# Side-chain mutations in a minibinder against an acyl carrier protein

The target was an acyl carrier protein from Actinomycetes.

Target sequence: MVITANDIRTILIEGRTLAGVEDVEDDAEILVDSFSLAWLDHNLKTDFGVELDLREVRVEDFSSINRITDYVNALAAGNTAKSGESR

Starting binder sequence: SEIARAEFIADAFIINAMFDAGPELRDDLLRVRQANPGGSLDEIVRKLSKDLAGKHIEAQEKGVKAAEGERELVRKAAREALERNKKILLQ

Computed backbone of the complex, before any changes:
């Protein structure tokens, strides 16, 4: 399963993270506050079965749509790898 | 710093617990956020985090096997705090 930059953008728009700049470039710097992080965690869990590890979160991983997308896909791939290793 | 990061994460856990309380509270939180993008909701959450930080935030951070009663207390406190402040924020 691959989560796209557009998936992340849609979640951020719904969470009011991108107010006034919804068409921001995927590499452009954005501000993610605690509300946005919680909203991301909630919707990624609901829509994709991916839970953020909030204890391991670094602010720089959420500094752009592309960075969030990469972080989430790496987390999802790690979860799959952990499950595979457990086999 | 480590304290600022811990508070950021704790706030996120509190807000995530609010979303779990149901779609009505979730929609109210989004409505307040839209009306007050400058952080008024963050102040409510920060106050809740301080009030609940000892027990409930640590439980959330540790991947909680938490008592449902503790989670329900967080949800109830959050709803009441939001309702108290929502009327002011949405005037």
């Amino acid at each position: 399963m691959v989560i796209t930059a557009n998936d992340i953008r849609t979640i951020l728009i719904e969470g009011r993270t991108l107010a006034g700049v919804e068409d921001v470039e995927d590499d452009a710097e954005i501000l993610v506050d605690s509300f946005s992080l919680a909203w991301l965690d909630h919707n990624l869990k609901t829509d994709f079965g991916v839970e953020l590890d909030l204890r391991e979160v670094r602010v720089e991983d959420f500094s752009s749509i592309n960075r969030i997308t990469d972080y989430v896909n790496a987390l999802a791939a790690g979860n799959t790898a952990k499950s595979g290793e457990s086999r | 710093s480590e304290i600022a990061r811990a508070e950021f994460i704790a706030d996120a856990f509190i807000i995530n617990a609010m979303f779990d309380a149901g779609p009505e509270l979730r929609d109210d939180l989004l409505r307040v956020r839209q009306a007050n993008p400058g952080g008024s909701l963050d102040e409510i959450v920060r106050k809740l985090s301080k009030d609940l930080a000892g027990k409930h935030i640590e439980a959330q951070e540790k991947g909680v096997k938490a008592a449902e009663g503790e989670r329900e207390l967080v949800r109830k406190a959050a709803r009441e705090a939001l309702e108290r402040n929502k009327k002011i924020l949405l005037q």

All structures and binding effects described here were predicted by computation, and none was measured.

## Round 1: R33->I

The variant R33->I, in binder helix 2, was predicted to lower affinity sharply. The arginine had formed a salt bridge with target D33, hydrogen-bonded to target S36 and the G15 backbone, and rested against target R16 and F35. With isoleucine, the binder could not be placed reliably. A short, branched hydrocarbon cannot replace those polar bonds, which probably explained the decline. R33 was kept.

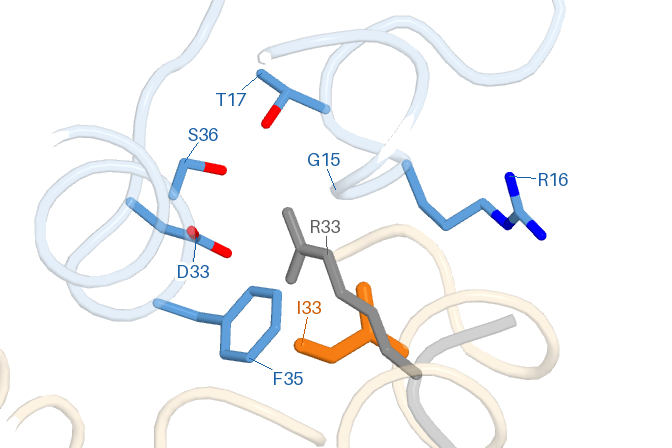
Binder R33->I near target G15, R16, D33, F35 and S36, with the old side chain gray, the new one orange and target residues blue. These views use one predicted model apiece and draw its polar contacts as dashes; only those that persist from model to model count as bonds in the text.

## Round 2: E61->H

Predicted binding with E61->H held at about the starting level. Neither side chain at this helix 4 position made a lasting contact with the target, so removing the negative charge apparently mattered little. The mutation was not carried forward.

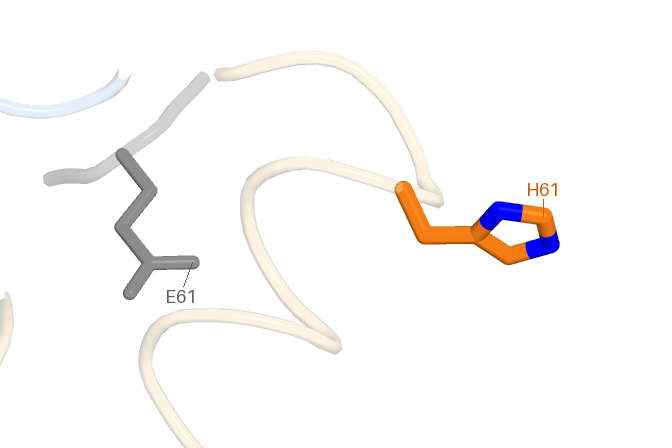
Binder E61->H, with the old binder laid onto the new pose and no target residue close enough to draw.

## Round 3: L30->H

When L30->H was applied to the binder, predicted binding went down. From helix 2, the leucine had lain against target G15, F35 and W39, whereas the histidine variant gave no dependable pose. This largely aromatic patch probably suited a hydrocarbon better than a polar ring, and L30 stayed.

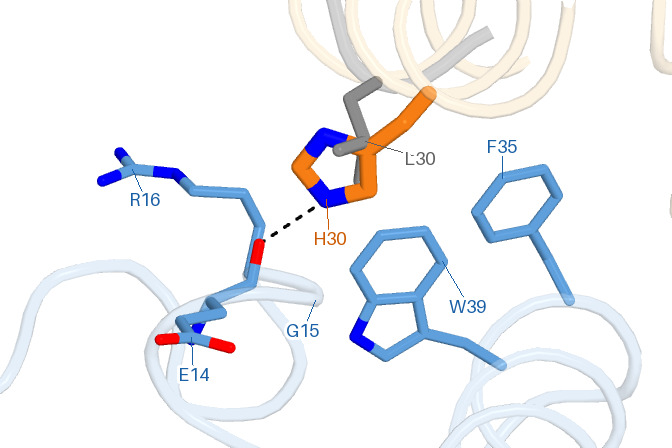
Binder L30->H beside target G15, F35 and W39.

## Round 4: L29->A

The affinity prediction for L29->A was a large improvement over the best design so far. Leucine at this helix 2 position had packed against target F35, which alanine only grazed. Elsewhere, binder I44 gained contact with target F35, binder D20 hydrogen-bonded to target H42, and binder E70 met target R55. In exchange, binder I9 and A12 parted from target L54 and L37, respectively, and binder R5 lost its hydrogen bond to the target R55 backbone.

The smaller residue may have let the helices settle more comfortably around target F35. L29->A was carried forward.

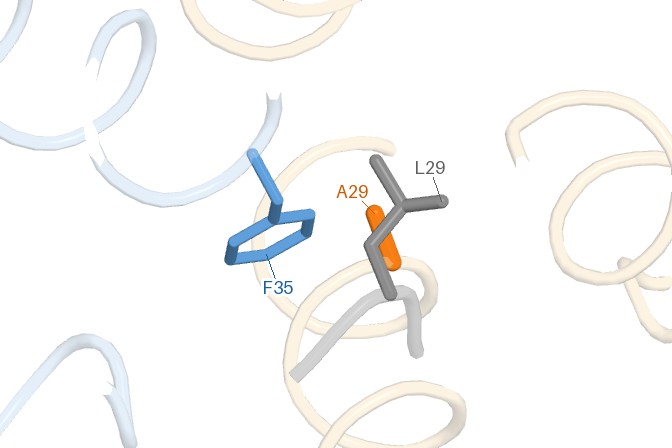
Binder L29->A beside target F35.

## Round 5: R33->H

When R33->H was introduced into the new best design, modelled binding weakened greatly. Histidine still touched target F35 but lost the arginine's other contacts, including the salt bridge to target D33. The recently gained contacts of binder D20 and I44 also disappeared, and new hydrogen bonds from binder R5 and Q34 to the target backbone did not make up the difference. Histidine, being shorter and mostly uncharged, was probably unable to span the polar site. The mutation was dropped.

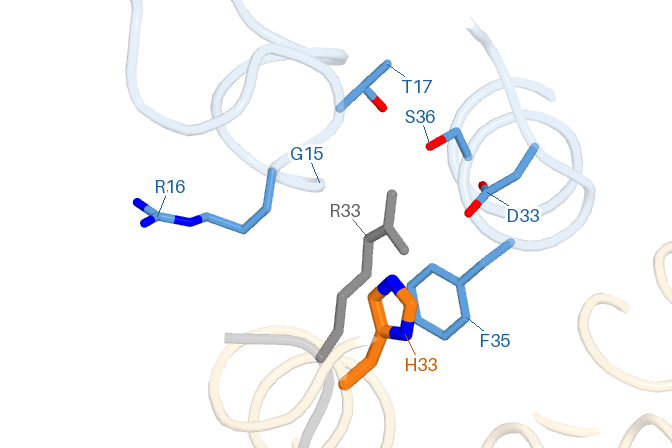
Binder R33->H among target G15, R16, D33, F35 and S36.

## Round 6: R33->N

The variant R33->N was computed to be strongly affinity-lowering. Of the arginine's partners, asparagine retained only target F35. Although its amide can form hydrogen bonds, it made none to target G15 or S36. Together with isoleucine and histidine, it suggested that this site needed the reach and positive charge of arginine, which was retained.

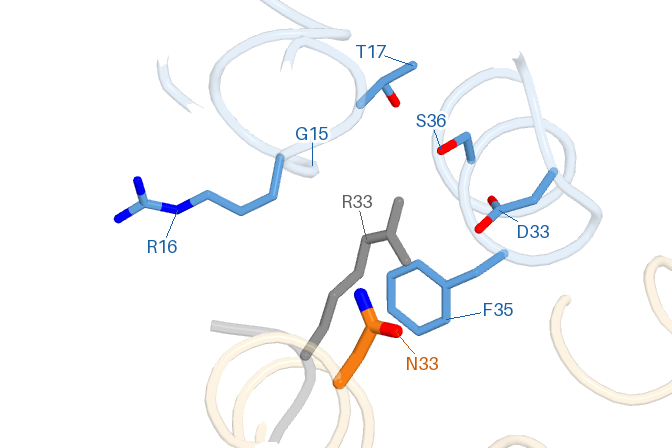
Binder R33->N among target G15, R16, D33, F35 and S36.

## Round 7: A12->Q

Predicted binding with A12->Q worsened greatly. The alanine, in helix 1, had touched only target S34. Glutamine pressed against target S34, L37, A38 and L54 and hydrogen-bonded to the backbone of S34 and A38, so the contacts alone did not explain the result. Crowding, or the cost of removing water from an amide, may have outweighed the new interactions. A12 was kept.

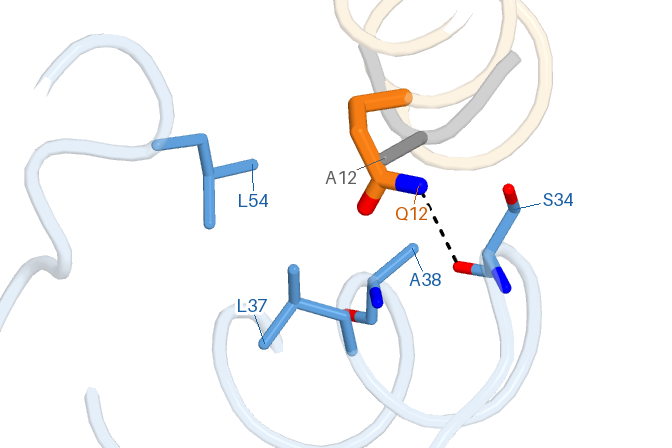
Binder A12->Q near target S34, L37, A38 and L54.

## Round 8: Q34->R

With Q34->R applied to helix 2, computed binding fell steeply. Glutamine had both hydrogen-bonded to target R16 and leaned against it. Arginine did neither and placed a positive charge beside that positive residue, while binder E70 stopped packing against target R55. The lost interactions, perhaps compounded by repulsion, were a plausible cause in this design. The mutation was set aside.

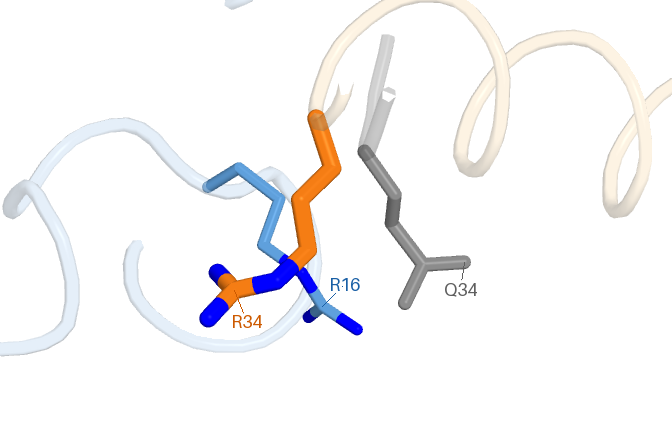
Binder Q34->R beside target R16.

## Round 9: E70->D

For E70->D, the affinity prediction was an improvement over the best design so far. The glutamate, in a binder loop, had lain against target R55 and formed a salt bridge with it. Aspartate, with the same charge on a shorter side chain, made no consistent target contact in this model, so the contacts left the gain unexplained. E70->D was carried forward alongside L29->A.

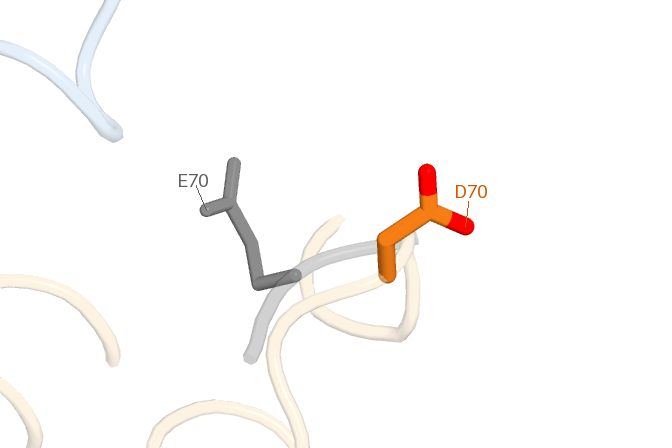
Binder E70->D, with the old binder laid onto the new pose and no target residue near enough to show.

## Round 10: Q34->R

When Q34->R was introduced into the design carrying D70, predicted binding stayed about the same. Here the glutamine had touched target R16 without a hydrogen bond, and arginine preserved that packing despite the neighboring like charges. There may simply have been less to lose than in round 8, and repulsion alone could not account for both outcomes. Q34 remained.

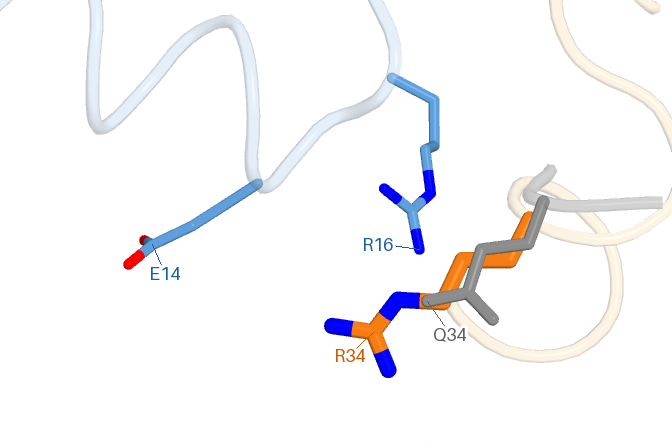
Binder Q34->R near target E14 and R16.

## Round 11: A29->Y

The variant A29->Y was predicted to reduce affinity substantially. Tyrosine made direct contact with target F35, which alanine had scarcely reached, but binder I44 in helix 3 lost its own contact with that ring. Both leucine and tyrosine at position 29 thus fared much worse than alanine, and both designs lacked the I44 contact. Bulk here probably kept target F35 from seating against helix 3, and A29 was retained.

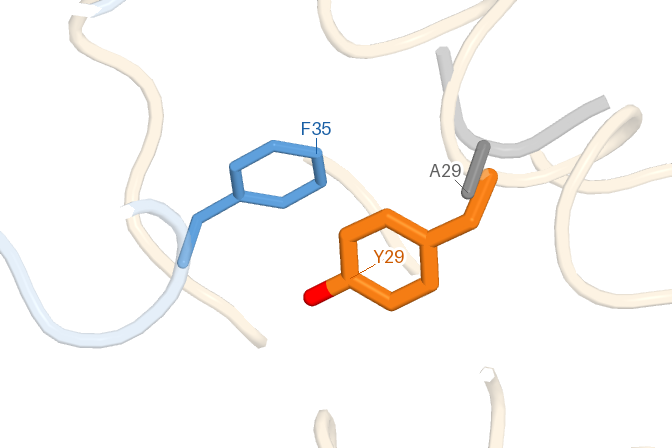
Binder A29->Y beside target F35.

## Round 12: R5->I

Modelled binding with R5->I deteriorated markedly. The arginine had extended from helix 1 to hydrogen-bond with the backbone of target V57. Isoleucine found no stable partner, and binder P37 also drew away from target A19. A long hydrogen-bond donor seemed to help secure this end of the helix, so the likely cause was the loss of that tether. R5 stayed.

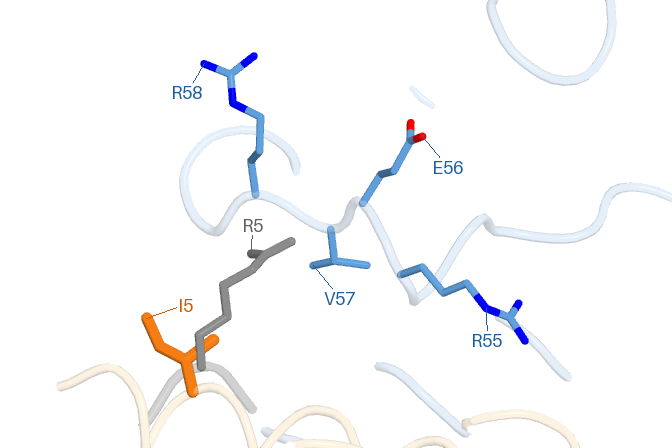
Binder R5->I near target R55, E56, V57 and R58.

## Round 13: F8->D

When F8->D was applied to helix 1, predicted binding dropped sharply. The phenylalanine had covered target D33, S34 and L37, while its backbone hydrogen-bonded to target S34. No trustworthy arrangement of the complex emerged with aspartate. Removing the broad ring and bringing a negative charge near target D33 could both have contributed. The mutation was discarded.

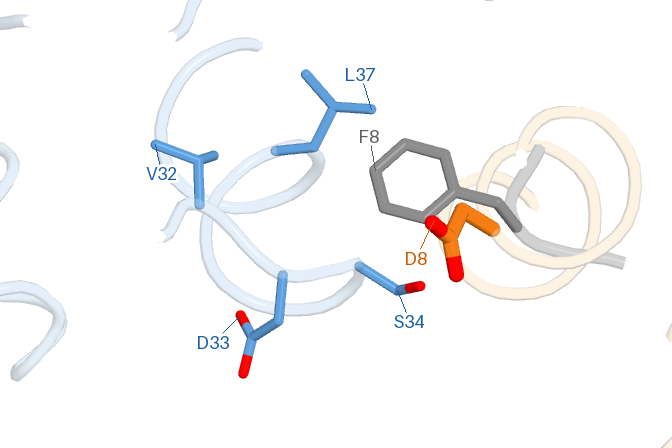
Binder F8->D near target V32, D33, S34 and L37.

## Round 14: N16->L

The computed affinity for N16->L showed an improvement over the best design so far. The asparagine, in helix 1, had touched target A38 and hydrogen-bonded to its backbone and to target D41. Leucine gave up those bonds and packed against target A38, D41 and H42, while binder Q34 regained its hydrogen bond to target R16.

Interface hydrogen bonds must repay the loss of bonds to water, so a well-fitting nonpolar group may have been worth more here. N16->L was carried forward.

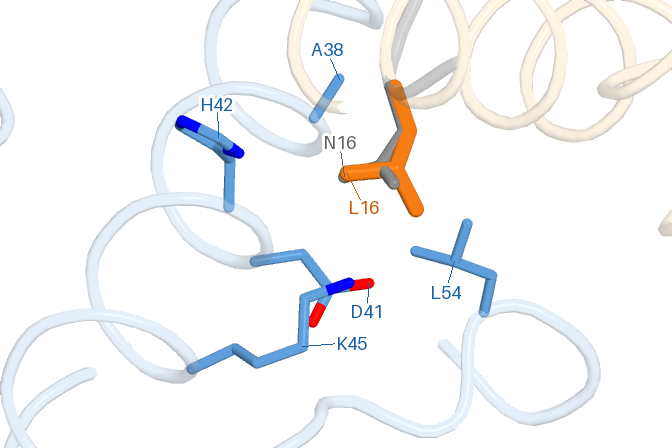
Binder N16->L near target A38, D41, H42, K45 and L54.

## Round 15: R26->M

With R26->M introduced into helix 2, binding was expected to stay about the same. Both side chains lay against target W39, and methionine also reached target H42, although the hydrogen bond between binder Q34 and target R16 was lost. Position 26 appeared to contribute through a long, flexible chain more than through charge. R26 was kept.

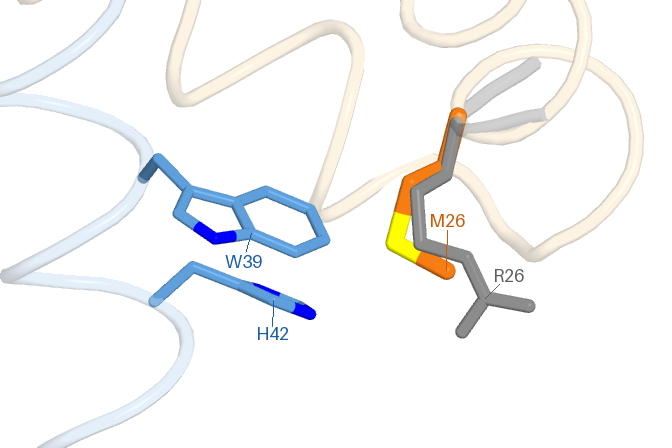
Binder R26->M beside target W39 and H42.

## Round 16: I15->K

The variant I15->K was predicted to be strongly affinity-lowering. The isoleucine, in helix 1, had nestled against target S34, F35 and A38, whereas the lysine variant's placement was uncertain. Burying a charge against these uncharged residues was probably costly, and the mutation was not adopted.

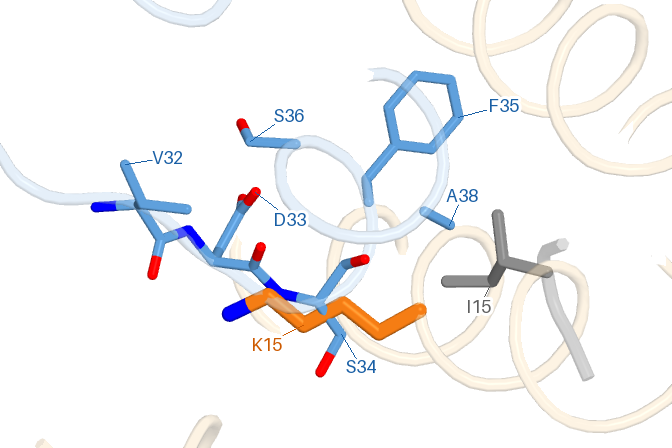
Binder I15->K, with the variant laid onto the earlier design's pose, near target D33, S34, F35 and A38.

## The best design and what the target favored

The best design overall combined L29->A, E70->D and N16->L. It was predicted to bind far better than the starting design, and its interface was modelled with confidence.

Final binder sequence: SEIARAEFIADAFIILAMFDAGPELRDDALRVRQANPGGSLDEIVRKLSKDLAGKHIEAQEKGVKAAEGDRELVRKAAREALERNKKILLQ

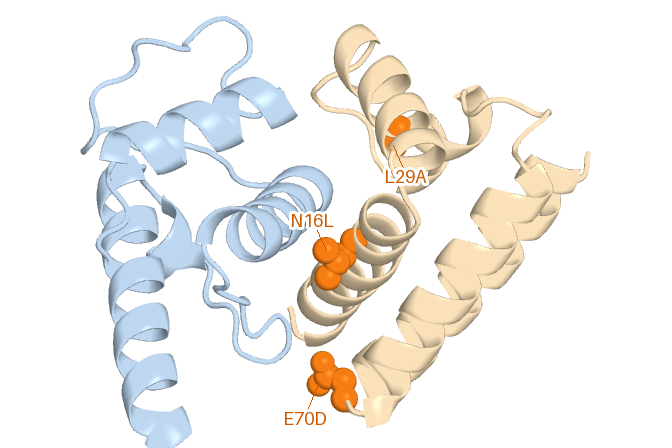
The whole final complex, with the target pale blue, the binder pale orange and the side chains changed by N16->L, L29->A and E70->D shown as orange spheres.

The predictions favored a nonpolar binder face over the target helix running from S34 to H42. Binder F8, I15, L16, F19, L30 and I44 supplied it, with much of the packing centered on target F35. Small residues were preferred at binder positions 12 and 29, while either arginine or methionine served at position 26.

Around that face, the models favored arginine at binder position 33, reaching target D33, S36 and G15, and at position 5, reaching the target V57 backbone. Binder Q34 met target R16, and binder D20, which was never varied, engaged target H42 and K45. Aspartate was preferred at binder position 70 and formed a salt bridge with target R55 in the final complex, although that contact was absent when it was introduced.

The changes to avoid, according to the predictions, were charged or polar replacements for binder F8, I15 and L30, shorter substitutes for R5 and R33, and added bulk at A12 and A29, even where the larger side chain touched more of the target. Arginine at binder position 34 was at best tolerated.